# An antibody Fv against a DUF7674 family protein

The starting design is an antibody Fv of 234 residues with no settled position on its target, a DUF7674 family protein from Gammaproteobacteria. All structures and binding effects described here are computed, and none is measured.

Target sequence: MIVNENCMKLILNKVPEFELAWQAHLEFWGDEKAGLSNDLSEFASYLVDNIETLSIDKRQDIFLFIETCLNEGDESVKDAVATCLLENLLNAVSEGRVDSKLFVNLLGQESKKFCKSWDEFTGVKTPGL

Starting design: VH: EVQLVQSGAEVKKPGASVKVSCKASGYTFNKYYMHWVRQAPGQGLEWIGYIRLYFGSTTYRRKFQGRVTMTADTSTSTVYMELSSLRSEDTAVYYCARSPIIYGGLDYLDYWGQGTLVTVSS VL: DVQVTQSPSSLSASVGDRVTITCRSSQSFLYKNNNNRLSWYLHKPGKAPQLLIYEVSNRASGVPDRFSGSGSGTDFTLTISSLQPEDFATYYCQQRIGEMLTFGQGTKVEIK

A model of the two together, with the target as the first chain:
């Protein structure tokens, strides 16, 4: 079960490359807890900057984990992954900051459903969808 | 022309609640996030939180968590912010402000409402 | 609390002066993506704040070219090349941090 308390630990286990950014994120927040929304937004920023350099296997692991969160996460995890991770990633695509071809074929069924819904809502097509 | 028009000034007693409205016009309401920012007398700008209109999802600054509720009515293009358990320190001008979903995200607030003075006094 | 720090807190200047205001993020910059998340606002009493600069250096629509922004990493600057009478106001920087926005404490620009 993926819950608010373990989501970021699971991400860090799968993507140890994120650890440096994660430590800077913790340092910035200091004694304050950032919360899952801010934590996932930080991971989204990491992906936008680094997805080109991640191996295809690592990208597959990341997007499989995202799909798992959407299927098996509690309601707070599902909401935060959809809005603070996938929505932020798609907004970065529309801004020209990341190429959707690096991940669009790796989206699972629920991830793809959300991303298509988001495109329909915004009126902006994500290439490859 | 983009406009964000807010409800009028409010005077409240400590412990009460206030609900401020922000009516949007001149743009596609659902393609922007809506934020609330306040300024207490003699103080700087303080961000309160925002609402994502697609899901109705909200994010609030921690000090307001549990006291603030933001909602929207898409049929009237209006966002509401309700602040409960009011204290004298909540006396401030409250602004709504939008940020674009596309081509800007949460990065900046491009248009602001005129502000709503909320005064909390006994 | 998450903070960005402005300096100075106030300054006195004359019409025609060059004015420089700085904003420092407390977070070490780790991502190029986050470098573009700083904006500047002008605020006069009784009026709504007005966006001046977004994404570090882009002027918002209708903002005169005497306003310019620069910076990278943790250090950012707003410059007014030749101060005009309408420019006496309080200026705020604002940074996006995750899902949150945070404002600097403000810099009041007063007539000398």
């Amino acid at each position: 079960m993926i819950v608010n308390e373990n989501c970021m630990k699971l991400i860090l286990n799968k993507v140890p490359e994120f650890e440096l950014a994660w430590q800077a994120h913790l340092e910035f927040w200091g004694d304050e807890k950032a919360g899952l929304s801010n934590d996932l937004s930080e991971f989204a920023s990491y992906l936008v900057d680094n997805i080109e350099t991640l191996s295809i296997d690592k990208r597959q692991d990341i997007f499989l984990f995202i799909e798992t969160c959407l299927n098996e996460g509690d309601e707070s995890v599902k909401d935060a992954v959809a809005t603070c991770l996938l929505e932020n990633l798609l907004n970065a695509v529309s801004e020209g900051r990341v190429d959707s071809k690096l991940f669009v074929n790796l989206l699972g069924q629920e991830s793809k459903k959300f991303c298509k819904s988001w495109d329909e809502f915004t009126g902006v097509k994500t290439p490859g969808l | 022309e983009v406009q964000l028009v807010q409800s009028g000034a409010e005077v409240k007693k400590p412990g009460a609640s206030v609900k401020v409205s922000c009516k949007a016009s001149g743009y596609t309401f659902n393609k922007y996030y809506m934020h609330w920012v306040r300024q207490a007398p003699g103080q700087g700008l303080e961000w309160i939180g925002y609402i994502r209109l697609y899901f109705g999802s909200t994010t609030y600054r921690r000090k307001f968590q549990g006291r603030v509720t933001m909602t929207a009515d898409t049929s009237t293009s209006t966002v509401y912010m309700e602040l409960s358990s009011l204290r004298s320190e909540d006396t401030a001008v409250y602004y709504c402000a939008r940020s674009p979903i596309i081509y800007g995200g949460l990065d900046y607030l491009d248009y602001w409402g005129q502000g709503t003075l909320v005064t909390v006094s006994s | 609390d998450v903070q960005v720090t402005q300096s100075p807190s106030s300054l006195s200047a004359s019409v025609g002066d060059r004015v420089t205001i700085t904003c420092r993020s407390s977070q070490s910059f780790l991502y190029k993506n986050n470098n573009n998340r700083l904006s500047w606002y002008l605020h006069k009493p009784g009026k709504a704040p007005q966006l001046l600069i977004y994404e570090v250096s882009n002027r918002a629509s209708g903002v005169p070219d005497r306003f310019s922004g620069s910076g990278s990493g943790t250090d950012f600057t707003l410059t007014i090349s030749s101060l005009q009478p309408e420019d006496f106001a309080t200026y705020y920087c604002q940074q996006r941090i995750g899902e949150m926005l945070t404002f600097g404490q403000g810099t009041k620009v007063e007539i000398k």

The prefixes H: and L: mark the binder's heavy and light chains, and target residues carry no prefix. Numbering runs sequentially along each chain and follows no antibody scheme. Each mutant is made from, and compared with, the incumbent, the best design so far.

## The third loops and their neighbours

The first mutant combines H:Tyr103Leu and H:Gly104Asp in CDR-H3 with L:Glu99Asp in CDR-L3, and is predicted to bind more weakly. The heavy loop loses an aromatic ring and trades a flexible glycine for an acid, while the light-chain acid shortens by one carbon. Neither design can be placed reliably, so contacts cannot explain the loss. The starting design remains the incumbent.

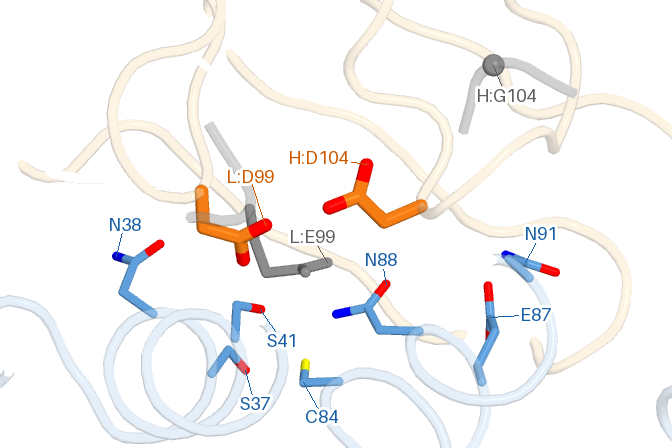
L:Glu99Asp and H:Gly104Asp, with old side chains in gray, new ones in orange and target residues, including Ser37, Asn38, Glu87 and Asn91, in blue. In every panel, a dashed line is a polar contact in that particular model; some don't hold up in repeat predictions, and the text doesn't count them.

With H:Ile101Leu in CDR-H3 and L:Asn33Tyr and L:Arg37Leu in CDR-L1, the modelled interaction gets weaker. The heavy-chain swap moves a branch point, and the other two make CDR-L1 more hydrophobic and less positive. The binding geometry stays uncertain, and none is kept.

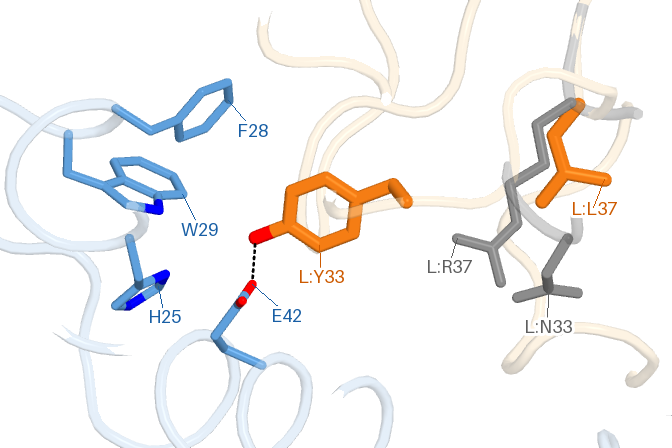
L:Asn33Tyr and L:Arg37Leu with target His25, Phe28, Trp29 and Glu42, the old binder overlaid on the new pose.

H:Tyr33Asn in CDR-H1, joined by L:Gly98Thr and L:Glu99Ser, is inferior by the score. A broad ring gives way to a small amide, and CDR-L3 loses both a charge and some backbone freedom. No dependable contacts show which change matters.

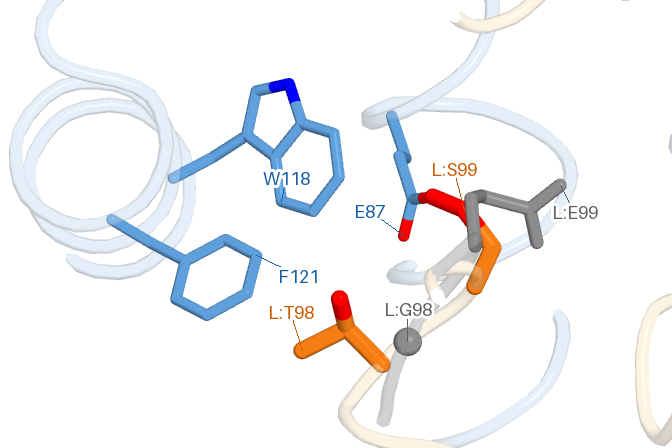
L:Glu99Ser and L:Gly98Thr with target Glu87, Trp118 and Phe121, the old binder overlaid on the new pose.

When H:Asn30Ile in CDR-H1 accompanies H:Gly104Glu and L:Met100Leu, the modelled interface deteriorates. Both acids tried at H:Gly104 now belong to weaker mutants. The loop may need glycine's flexibility or tolerate negative charge poorly, but neither swap is tested alone.

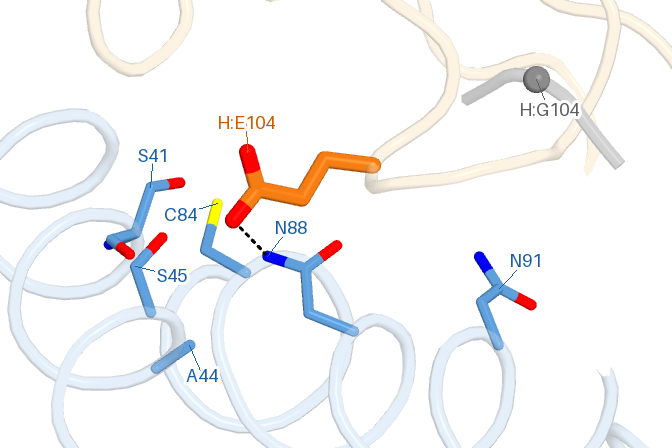
H:Gly104Glu with target Ser41, Ser45, Cys84 and Asn88, the old binder overlaid on the new pose.

The pair L:Arg37Trp and L:Glu99Tyr is predicted to bind more weakly. Two charged side chains become large aromatics. Such rings can bury much surface when a matching hollow is available, but here they bring no definite placement, and the starting design stands.

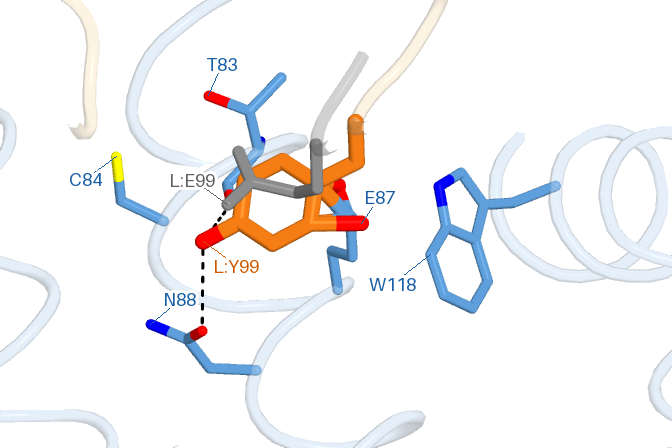
L:Glu99Tyr with target Thr83, Cys84, Glu87 and Trp118, the old binder overlaid on the new pose.

## Along CDR-L1 and CDR-L3

L:Lys32Ala with L:Ile97Phe makes the modelled interaction weaker. One swap trims a long, positive side chain to a methyl group, and the other replaces a compact hydrophobe with a ring. Their partners on the target are unknown, so the cause remains open.

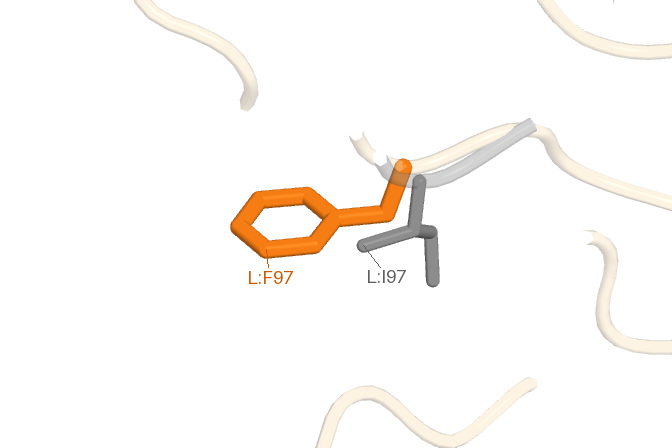
L:Ile97Phe, the old binder overlaid on the new pose, with no target residue near enough to draw.

A mutant carrying L:Leu30Val and L:Glu99Asp is inferior to the incumbent by the score. Each swap preserves chemical character while removing one carbon. This suggests that reach or shape matters at one or both positions, although no trustworthy structure confirms it.

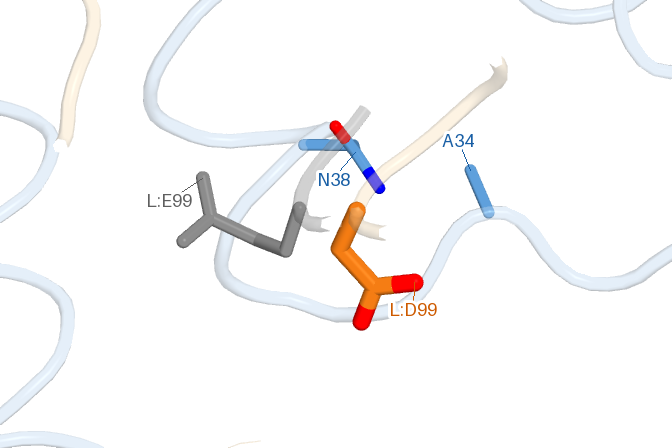
L:Glu99Asp with target Ala34 and Asn38, the old binder overlaid on the new pose.

After H:Ile102Asp and L:Tyr31Trp, the modelled interface deteriorates. CDR-H3 exchanges a hydrophobe for an acid, and CDR-L1 gains a larger ring. Extra negative charge could be unwelcome on this acid-rich target, but the orientation is too uncertain to identify any repulsion.

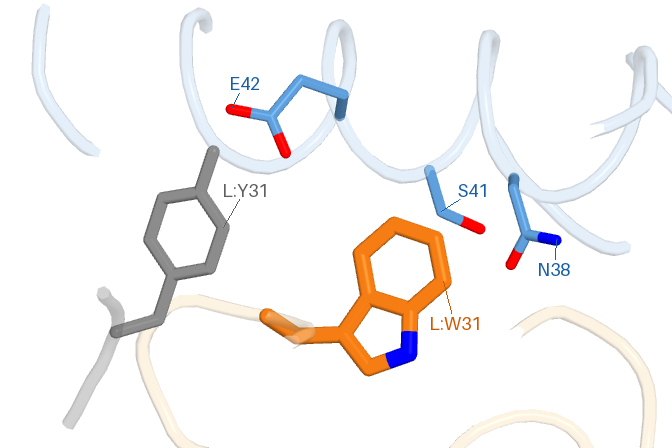
L:Tyr31Trp with target Asn38, Ser41 and Glu42, the old binder overlaid on the new pose.

Combining H:Tyr103His with L:Gly98Pro gives an Fv predicted to bind more weakly. Histidine offers a smaller, more polar ring, and proline restrains a backbone that glycine leaves free. Either could be costly, and the unresolved complex cannot distinguish them.

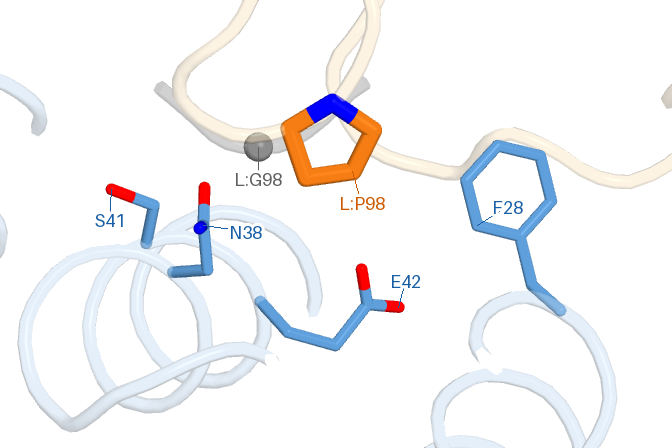
L:Gly98Pro with target Phe28, Asn38, Ser41 and Glu42.

## Around CDR-H2 and the first loops

H:Tyr54Pro and H:Ser57Ile in CDR-H2 come with L:Ile97Leu, and the modelled interaction gets weaker. CDR-H2 gives up a ring and two hydroxyl groups, and proline may alter its shape. With no reliable contacts, that reading is tentative.

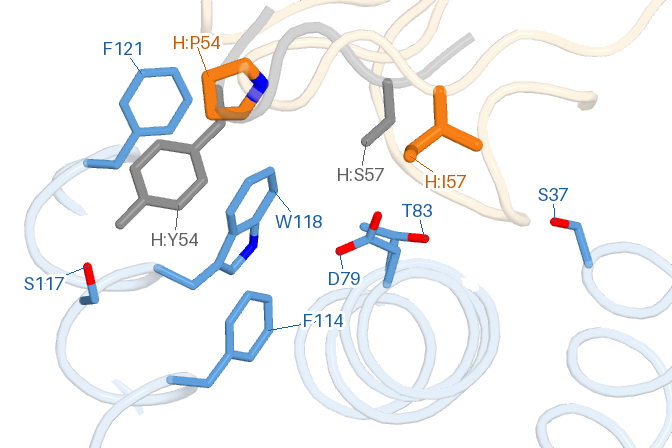
H:Tyr54Pro and H:Ser57Ile with target Asp79, Thr83, Phe114, Trp118 and Phe121.

H:Asn30Val paired with L:Tyr31Trp proves inferior by the score. Both a hydrophobe in place of H:Asn30 and this tryptophan have appeared in other weaker mutants. Each is therefore suspect, but the model offers no firm placement from which to judge.

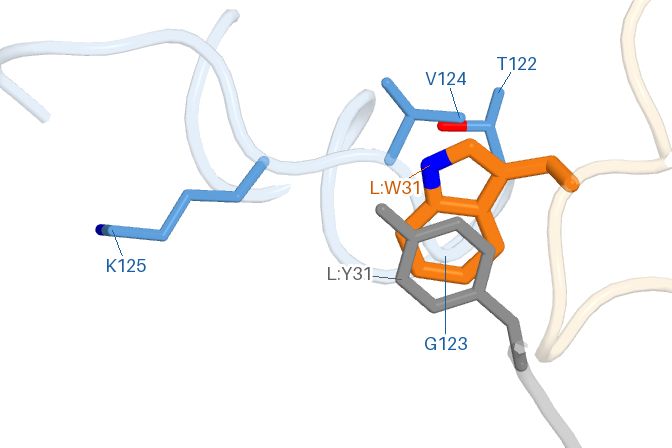
L:Tyr31Trp with target Thr122, Gly123, Val124 and Lys125, the old binder overlaid on the new pose.

With L:Leu30Tyr and L:Gly98Ser, the modelled interface deteriorates. Both swaps add bulk and a hydroxyl group, and the position on the target stays ambiguous. Threonine, proline and serine at L:Gly98 all accompany losses, which may reflect a turn best made by glycine.

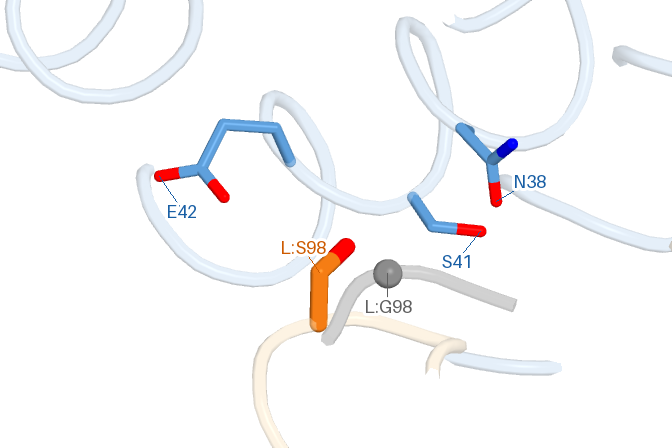
L:Gly98Ser with target Asn38, Ser41 and Glu42.

The mutant bearing H:Asn30Met and L:Asn33Gly is predicted to bind more weakly. Each swap removes an amide able to donate and accept hydrogen bonds, though no particular lost bond can be identified. The incumbent is still the starting design.

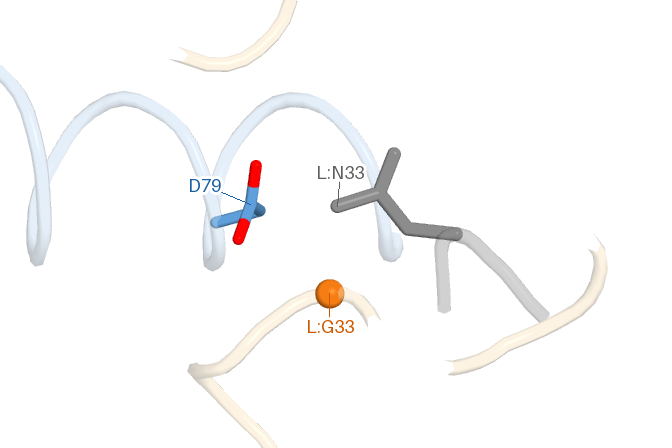
L:Asn33Gly with target Asp79, the old binder overlaid on the new pose.

H:Phe55Ile and H:Thr59Gln in CDR-H2 come with H:Ile102Gly in CDR-H3, and the modelled interface improves greatly. The Fv now takes a well-defined position. H:Ile55 rests against Phe114, H:Gln59 forms a hydrogen bond with Ser37, and H:Gly102 only grazes Asn91 and Glu95.

Glutamine plausibly reaches a partner too distant for threonine, while glycine may let CDR-H3 settle beside a polar patch ill suited to isoleucine or aspartate. The old contacts are unknown, and no swap can be credited individually. All three pass into the new incumbent.

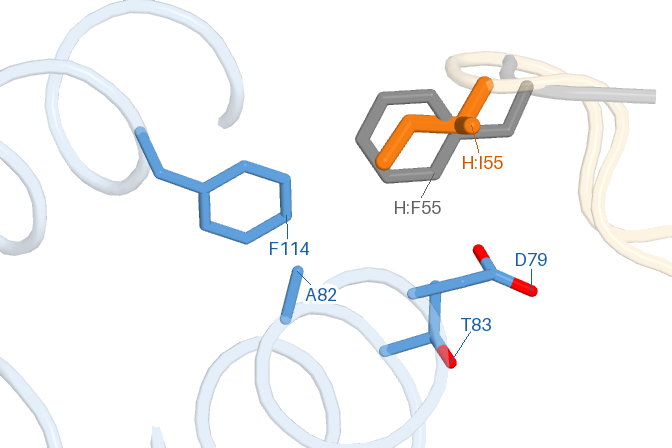
H:Phe55Ile with target Asp79, Ala82, Thr83 and Phe114.

Adding H:Lys31Arg in CDR-H1 and H:Tyr54Phe in CDR-H2 gives a mutant predicted to bind far more tightly than that incumbent. Where H:Lys31 merely brushes Thr122, H:Arg31 donates hydrogen bonds to the backbone of Thr122 and Gly123 and lies against Thr122 and Val124. Its flat guanidinium group, with several donors, is well suited to exposed carbonyls in a loop.

H:Phe54 keeps the tyrosine's neighbours, Phe114, Ser117, Trp118 and Phe121, and losing the hydroxyl may make burial in this aromatic patch easier. Nearby, H:Ile55 shifts from Phe114 to Thr83, and H:Arg52 gains a hydrogen bond to the backbone of Thr83. The two swaps' contributions cannot be separated, and both are kept.

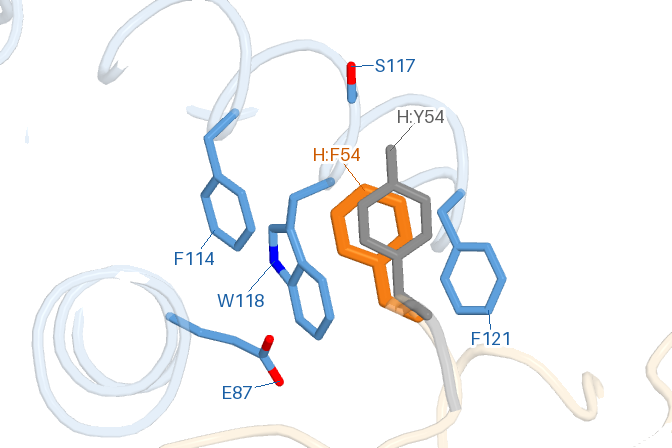
H:Tyr54Phe with target Glu87, Phe114, Ser117, Trp118 and Phe121.

## The whole interface

The best design of the series carries H:Lys31Arg, H:Tyr54Phe, H:Phe55Ile, H:Thr59Gln and H:Ile102Gly, with the light chain unchanged. Its interface is modelled with confidence, and it is predicted to bind far more tightly than the start.

Final design: VH: EVQLVQSGAEVKKPGASVKVSCKASGYTFNRYYMHWVRQAPGQGLEWIGYIRLFIGSTQYRRKFQGRVTMTADTSTSTVYMELSSLRSEDTAVYYCARSPIGYGGLDYLDYWGQGTLVTVSS VL: DVQVTQSPSSLSASVGDRVTITCRSSQSFLYKNNNNRLSWYLHKPGKAPQLLIYEVSNRASGVPDRFSGSGSGTDFTLTISSLQPEDFATYYCQQRIGEMLTFGQGTKVEIK

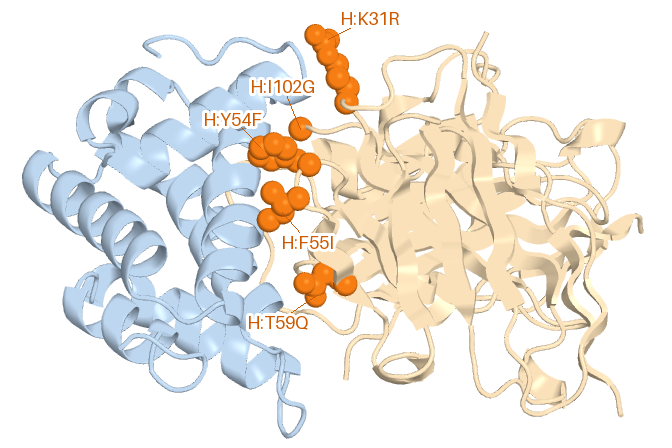
The final complex, with the target in pale blue, the binder in pale orange and side chains that differ from the start as orange spheres.

On the target helix bearing Phe114, Trp118 and Phe121, the predictions favor hydrophobic cover, supplied by the ring of H:Phe54 with H:Leu53 and H:Ile101. At the end of that helix they favor donors to the target backbone, H:Asn30 and H:Arg31. Glu87 is met by a salt bridge from H:Arg52 and a hydrogen bond from H:Tyr33. Aliphatic H:Ile55 covers Thr83, and polar H:Ser57 and H:Gln59 bond to Asp79 and Ser37. A glycine-rich CDR-H3 engages Glu95 through the backbone of H:Tyr103 and H:Gly104.

In the modelled light chain, L:Val2 and L:Ile97 provide nonpolar surface for Phe28, and L:Glu99 extends to form hydrogen bonds with Ser41 and Asn88. The CDR-L1 backbone bonds to Asp49, while salt bridges join L:Glu55 to Arg97 and, on the heavy chain, H:Arg62 to Glu32.

What to avoid is less certain, because it rests on combined swaps in poorly placed designs. The predictions lean against hydrophobes at H:Asn30, acids in CDR-H3, tryptophan at L:Tyr31, any side chain at L:Gly98, and shorter or aromatic replacements for L:Glu99. They favor a nonpolar ring on the aromatic patch, polar side chains long enough to reach their partners, and glycine where the loops approach the target.